# Designing a nanobody against a DUF1858 domain-containing protein

Target, a DUF1858 domain-containing protein from Bacillota: MDFRSITVKECFDNPKAVAIIKEMAPSIMKYPIKLFNKKTCGEIFDLVVSKKILPEETAKKIEAAINEIL

Starting nanobody, numbered sequentially: QVQLQESGGGLVEAGGSLRLSCLGSGLISNFLPVGWFRQAPGKEREFVASIIISDGLTNYADSVKGRFTISRDNAKNTVYLQMSSLKPEDTAVYYCAGILTPFVAVWGQGTQVTVSS

All structures and effects were computed by a predictive model, with nothing measured in the laboratory.

## p.Gly35Ala, p.Ser50Gly, p.Thr58Asn

In the nanobody, Gly35 grazed target Leu35, Ser50 hydrogen-bonded to that leucine's backbone, and the Thr58 backbone bonded to target Lys38. This candidate was predicted to bind far worse, so the starting sequence remained the working design. No reliable pose emerged. Removing the serine hydroxyl may have contributed, though the replacements were not separated.

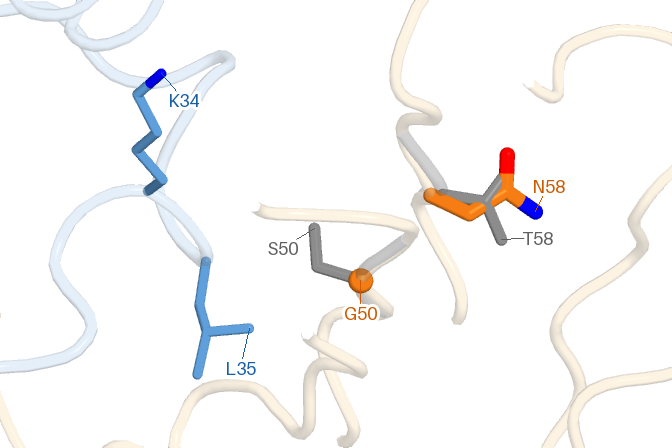
Overlaid on the earlier pose, p.Ser50Gly and p.Thr58Asn appear with target Lys34 and Leu35 (old side chains gray, new orange, target blue). Here and below, any dashes link polar atoms that lie close in one sampled model; the description keeps to bonds found in a majority of the models.

## p.Leu32Val, p.Thr58Ile, p.Ile99Thr

Leu32 and Ile99 both rested against target Phe36, with Ile99 also reaching target Pro32, while Thr58 bonded to target Lys38. Predicted affinity fell sharply, and the candidate was dropped. Its placement was uncertain, but a shorter valine and a polar threonine might cover the phenylalanine poorly.

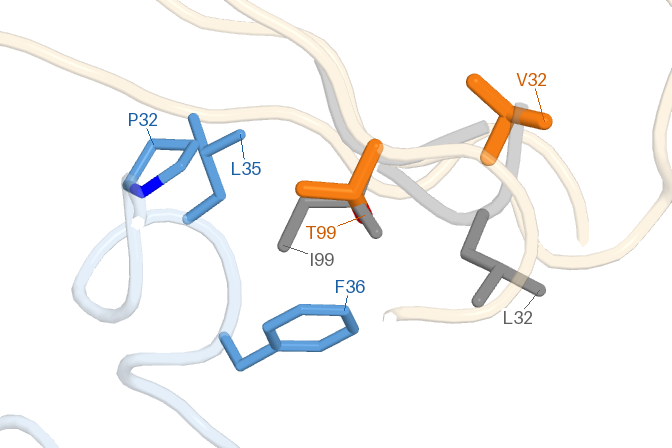
Replacements p.Ile99Thr and p.Leu32Val with target Pro32, Leu35 and Phe36.

## p.Leu32Arg, p.Ala105Trp

Leu32 lay against target Phe36, and Ala105 against target Tyr31. The pair was predicted to bind much worse and was discarded. The model could not settle on a pose; a charge beside the hydrophobic patch or tryptophan's bulk could have been responsible.

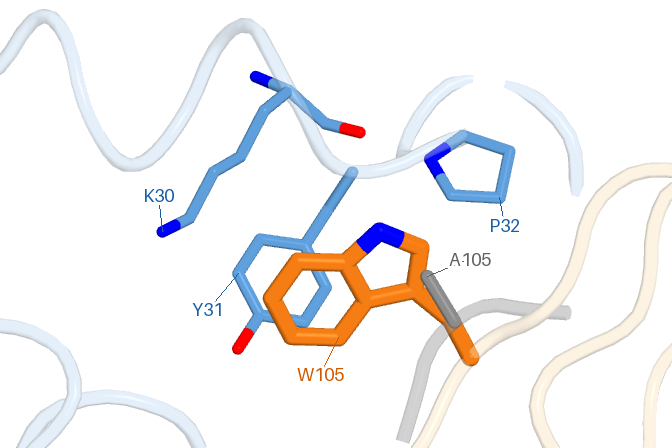
Replacement p.Ala105Trp, overlaid on the earlier pose, with target Lys30, Tyr31 and Pro32.

## p.Pro33Ala, p.Thr101Val

Pro33, in CDR1, contacted target Leu35 and Phe36, whereas Thr101, in CDR3, had no consistent partner. Predicted affinity rose, making this the working design. Ala33 kept the same partners and Val101 gained none, so contacts did not explain the gain. Removing proline's backbone constraint may have let CDR1 settle better.

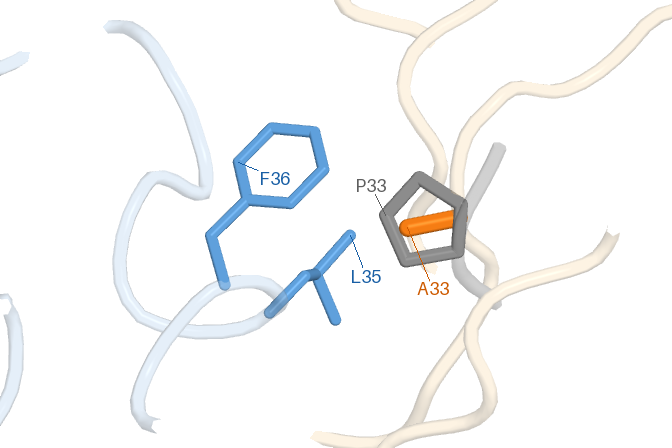
Replacement p.Pro33Ala with target Leu35 and Phe36.

## p.Ile52Leu, p.Val104Arg

Ile52, in CDR2, leaned on target Phe36, and Val104 made no lasting contact. The candidate was predicted to bind better, and both replacements were carried forward. Leu52 still met Phe36, while Arg104 brushed target Tyr31. Leucine's different branching or a more polar CDR3 surface may have helped, but neither was tested alone.

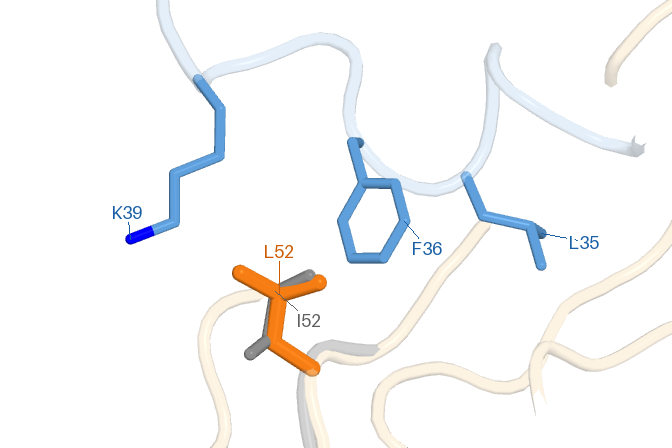
Replacement p.Ile52Leu with target Leu35, Phe36 and Lys39.

## p.Ser50Thr, p.Phe103Leu, p.Ala105Val

Ser50 bonded to target Leu35, and Ala105 touched target Tyr31. Phe103 sat among the target's Tyr31, Ile33, Phe36, Leu47, Val48, Lys51 and Ile53. A large fall in predicted affinity left the working design unchanged. Thr50 kept the bond and Val105 added target Pro32, but Leu103 reached only Leu47, Lys51 and Ile53. Leucine probably underfilled this largely hydrophobic pocket.

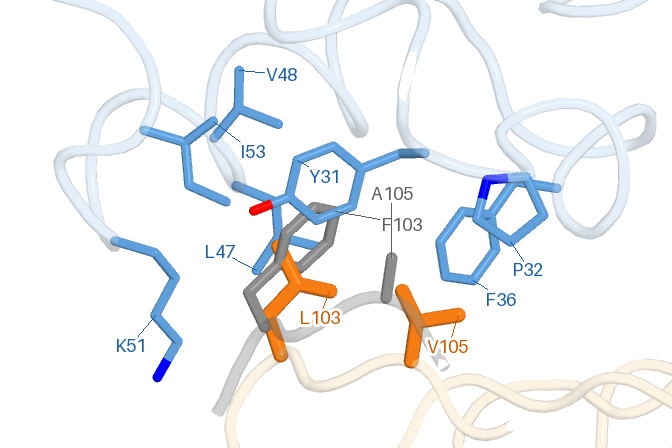
Replacements p.Phe103Leu and p.Ala105Val with target Tyr31, Pro32, Phe36, Leu47, Val48, Lys51 and Ile53.

## p.Leu32Glu, p.Ser50Thr, p.Thr58Ser

The original residues engaged the target's Phe36, Leu35 and Lys38, respectively. This combination was predicted to bind worse and was set aside. Glu32 still met Phe36 and Thr50 kept its bond, but position 58 lost its backbone bond. As in the previous candidate, nanobody Phe37 lost target Lys34, nanobody Phe47 lost target Leu35, and nanobody Asn59 bonded to target Asn37. The shared threonine's extra methyl may therefore have shifted the fit.

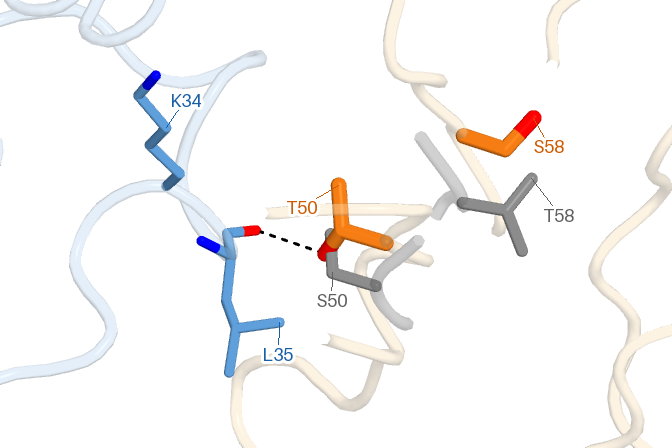
Replacements p.Ser50Thr and p.Thr58Ser with target Lys34 and Leu35.

## p.Val34Ile, p.Pro102Ser

Val34 only skimmed target Leu35, as Pro102 did target Lys51. Predicted affinity fell, and the pair was not adopted. Both contacts stayed marginal, and nanobody Glu44 gained a salt bridge to target Lys22. Nanobody Phe103, however, traded its packing against target Tyr31 for a backbone hydrogen bond, suggesting that the proline had helped position it.

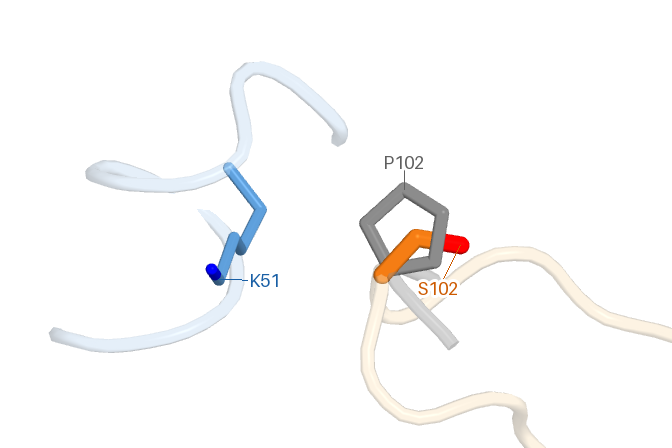
Replacement p.Pro102Ser with target Lys51.

## p.Val34Ile, p.Leu57Ile, p.Leu100Thr

Val34 lay at the edge of target Leu35, Leu57 rested on target Lys38, and Leu100 had no regular partner. Predicted to bind better, this candidate became the working design. Ile34 remained peripheral, Ile57 eased away from the lysine, and Thr100 found no partner, leaving the gain unexplained by contacts. The shared Ile34 made p.Pro102Ser the likelier cause of the previous loss.

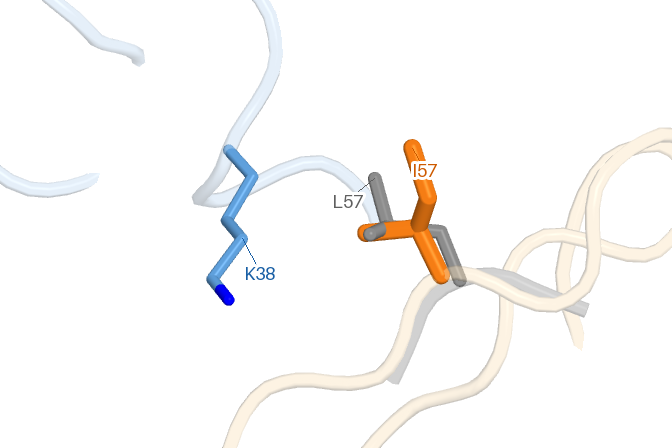
Replacement p.Leu57Ile with target Lys38.

## p.Asn59Tyr, p.Pro102Trp, p.Phe103Lys

Asn59 contacted target Lys38, Pro102 grazed target Lys51, and Phe103 filled the target's pocket. Predicted affinity dropped steeply, so nothing was kept. Tyr59 retained its partner, while Trp102 had none. Lys103 made a backbone bond to target Tyr31, but its packing shrank to target Leu47 and Lys51. A flexible, charged chain was probably a poor substitute for the ring.

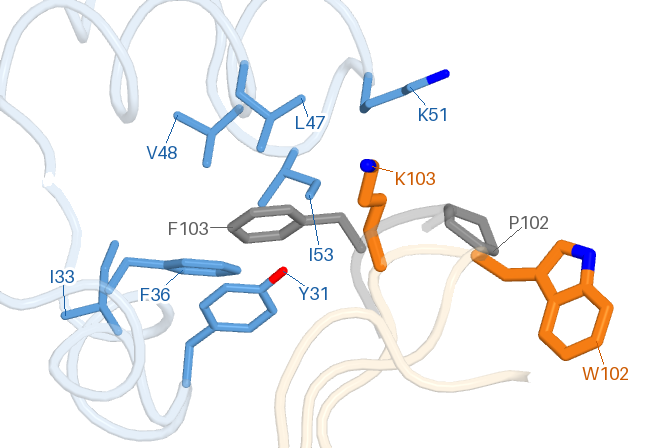
Replacements p.Phe103Lys and p.Pro102Trp with target Tyr31, Ile33, Phe36, Leu47, Val48, Lys51 and Ile53.

## p.Leu32Tyr, p.Ser50Val, p.Gly98Asp

Leu32 met target Phe36, Ser50 bonded to target Leu35, and Gly98 lightly touched target Pro32 and Leu35. The candidate was predicted to bind far worse and was rejected. No dependable pose was found. Valine cannot make serine's side-chain bond, and aspartate may have brought charge into a hydrophobic spot.

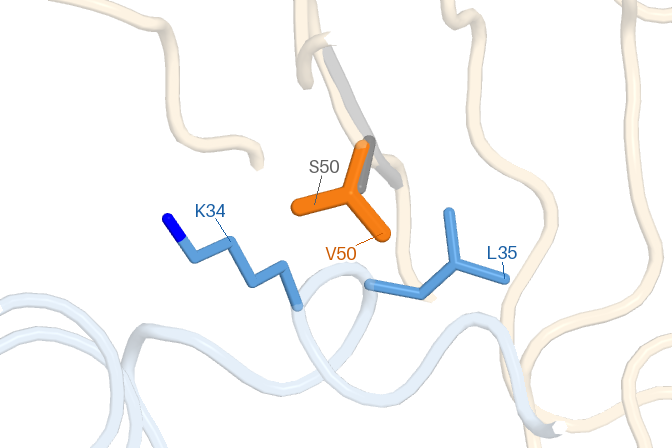
Replacement p.Ser50Val, overlaid on the earlier pose, with target Lys34 and Leu35.

## p.Ala33Pro, p.Ile34His

Ala33 sat against target Leu35 and Phe36, and Ile34 just reached that leucine. With predicted affinity much lower, the working design stood. Unchanged contacts offered no explanation. The restored proline or the polar histidine may have disturbed CDR1 itself.

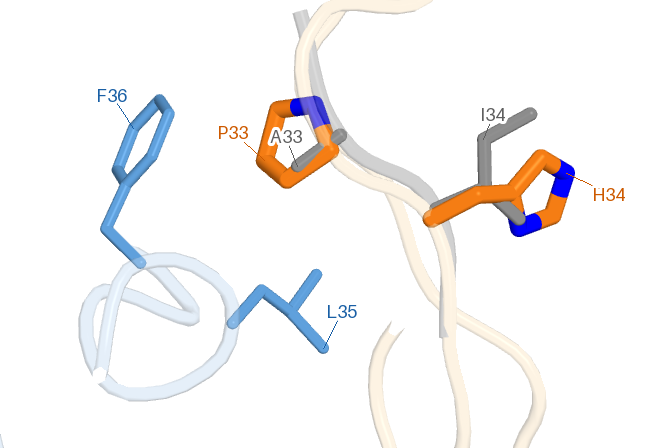
Replacements p.Ala33Pro and p.Ile34His with target Leu35 and Phe36.

## p.Ala33Pro, p.Ser50Asn, p.Ile99Leu

Ala33 and Ser50 flanked target Leu35, while Ile99 spanned target Pro32 and Phe36. This set was predicted to bind much worse and went no further. Its pose was unreliable. Proline again accompanied a loss, though a longer polar residue at 50 or altered branching at 99 could also have mattered.

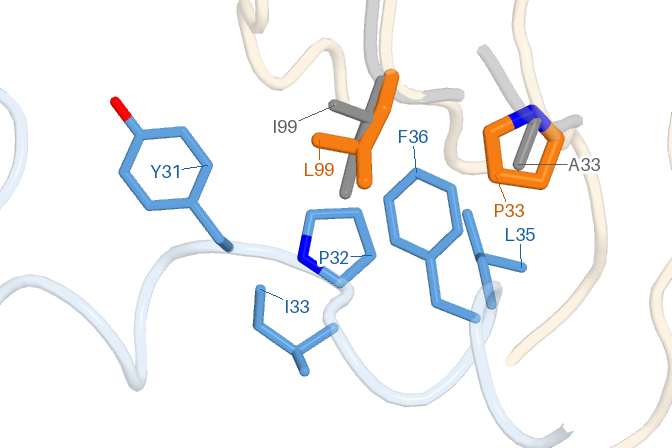
Replacements p.Ile99Leu and p.Ala33Pro with target Tyr31, Pro32, Ile33, Leu35 and Phe36.

## p.Ala97Leu, p.Gly98Pro, p.Arg104His

Ala97 abutted target Pro32, Gly98 skirted target Pro32 and Leu35, and Arg104 brushed target Tyr31. Predicted affinity fell heavily, and none was retained. With no convincing pose, crowding by leucine or backbone strain from proline could only be suspected.

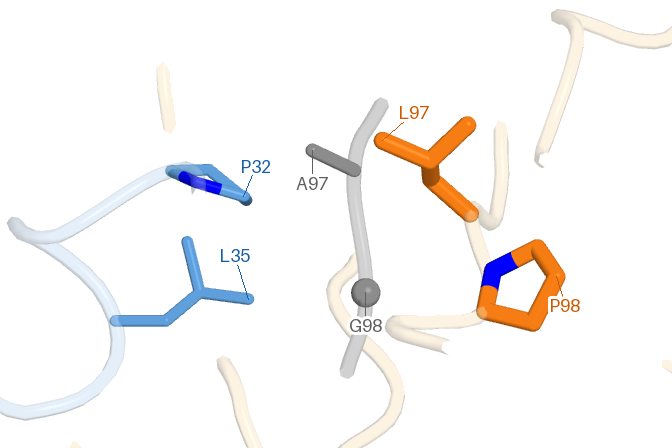
Replacements p.Ala97Leu and p.Gly98Pro with target Pro32 and Leu35.

## p.Ala97Leu, p.Ile99Leu

Both original residues contacted target Pro32, and Ile99 also met target Phe36. The pair was discarded, being predicted to bind far worse. The model gave no trustworthy placement. Both replacements were hydrophobic, so size and shape probably mattered here as well.

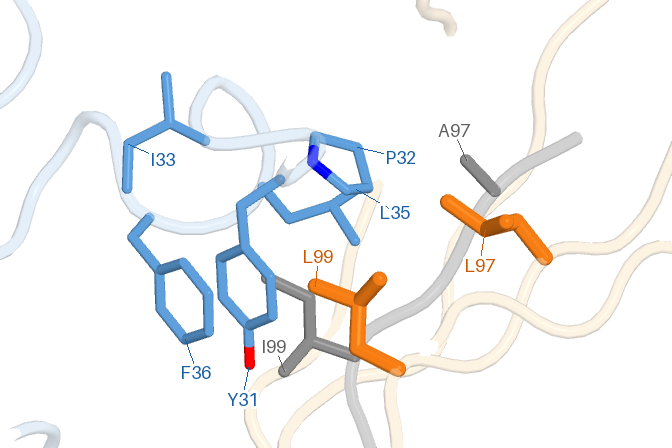
Replacements p.Ile99Leu and p.Ala97Leu with target Tyr31, Pro32, Ile33, Leu35 and Phe36.

## p.Ala33Thr, p.Thr58Gln, p.Ile99Phe

Ala33 and Ile99 shared target Phe36, and Thr58 bonded to target Lys38. A steep decline in predicted affinity ruled this candidate out. The pose was unresolved, but larger side chains may have crowded the target's phenylalanine.

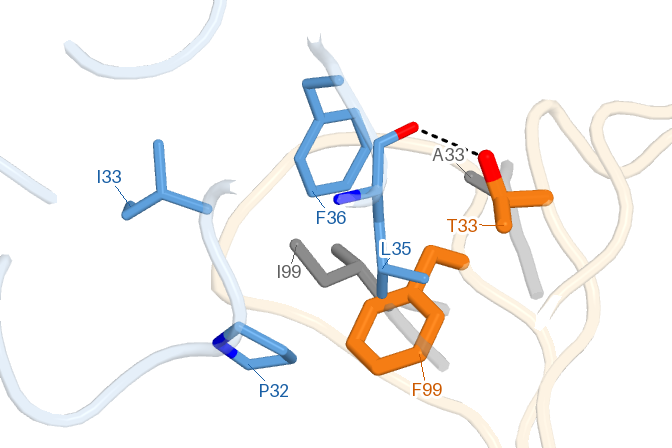
Replacements p.Ile99Phe and p.Ala33Thr with target Pro32, Ile33, Leu35 and Phe36.

## p.Ile34Met, p.Ala97Phe

Ile34 bordered target Leu35, and Ala97 faced target Pro32. Binding was predicted to be much worse, and neither was adopted. No firm pose resulted. Every enlargement at 97 had accompanied a large loss, suggesting little room there, although none was tested alone.

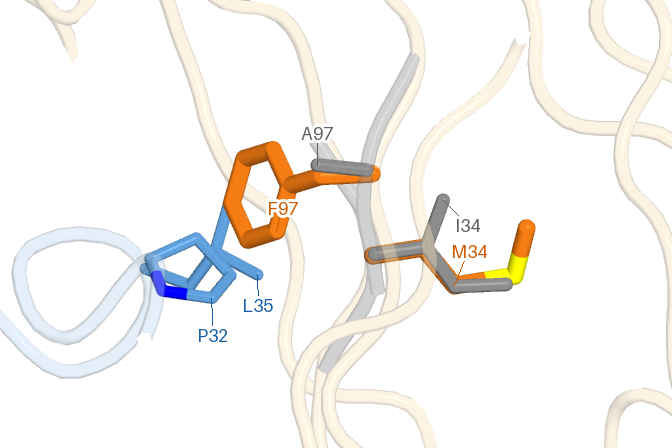
Replacements p.Ala97Phe and p.Ile34Met, overlaid on the earlier pose, with target Pro32 and Leu35.

## p.Ile57Val, p.Phe103Ser, p.Ala105Leu

Ile57 grazed target Lys38, Phe103 occupied the target's pocket, and Ala105 touched target Tyr31. Predicted affinity fell greatly, leaving the working design in place. The complex could not be modelled reliably. Serine would presumably leave the pocket largely empty, and leucine might crowd the tyrosine.

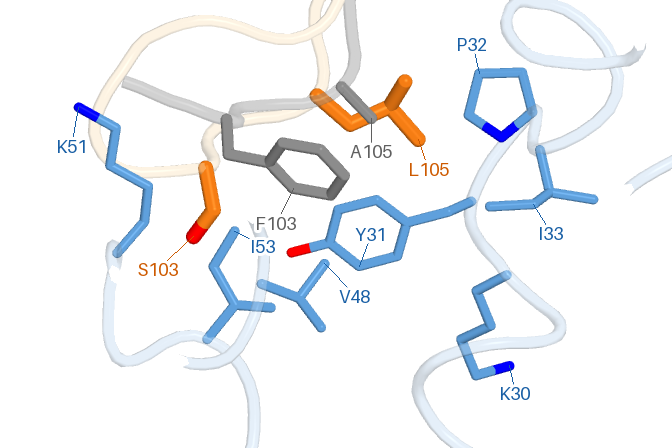
Replacements p.Phe103Ser and p.Ala105Leu with target Lys30, Tyr31, Pro32, Ile33, Val48, Lys51 and Ile53.

## The final design and what the target wants

The best design carried p.Pro33Ala, p.Val34Ile, p.Ile52Leu, p.Leu57Ile, p.Leu100Thr, p.Thr101Val and p.Val104Arg. It was predicted to bind far better than the start, with a confidently modelled interface.

Final nanobody: QVQLQESGGGLVEAGGSLRLSCLGSGLISNFLAIGWFRQAPGKEREFVASILISDGITNYADSVKGRFTISRDNAKNTVYLQMSSLKPEDTAVYYCAGITVPFRAVWGQGTQVTVSS

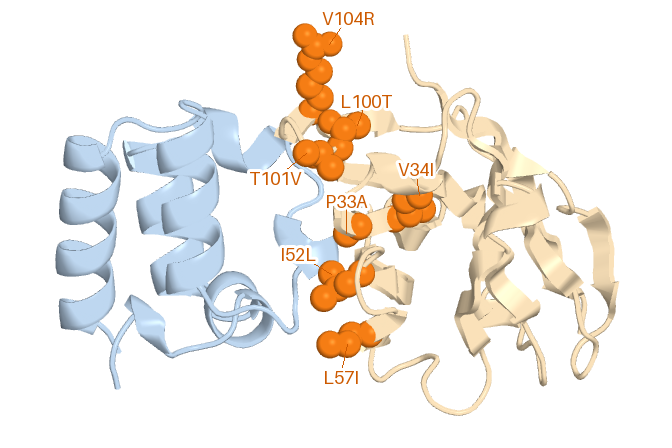
The final complex, with the target pale blue, the nanobody pale orange and changed side chains as orange spheres.

The predictions favored a large aromatic ring at nanobody position 103, filling the pocket between the target's Tyr31, Phe36, Leu47 and Ile53, with Pro102 beside it. They favored aliphatic cover for target Phe36 from Leu32, Ala33, Leu52 and Ile99, and small alanines at 97 and 105 against target Pro32 and Tyr31. Framework Phe37, Phe47 and Trp107, never varied, supplied further packing. The preferred polar anchors were Ser50, bonded to the backbone of target Leu35, and Thr58, whose backbone bonded to target Lys38.

Gains came with mostly modest replacements around this core. The predictions disfavored a smaller or charged residue at 103, bulk at 97 or 105, charge at 32, proline at 33, and every alternative tried at 50, 58 and 99. Since replacements always came in groups, each single-position preference remained an inference.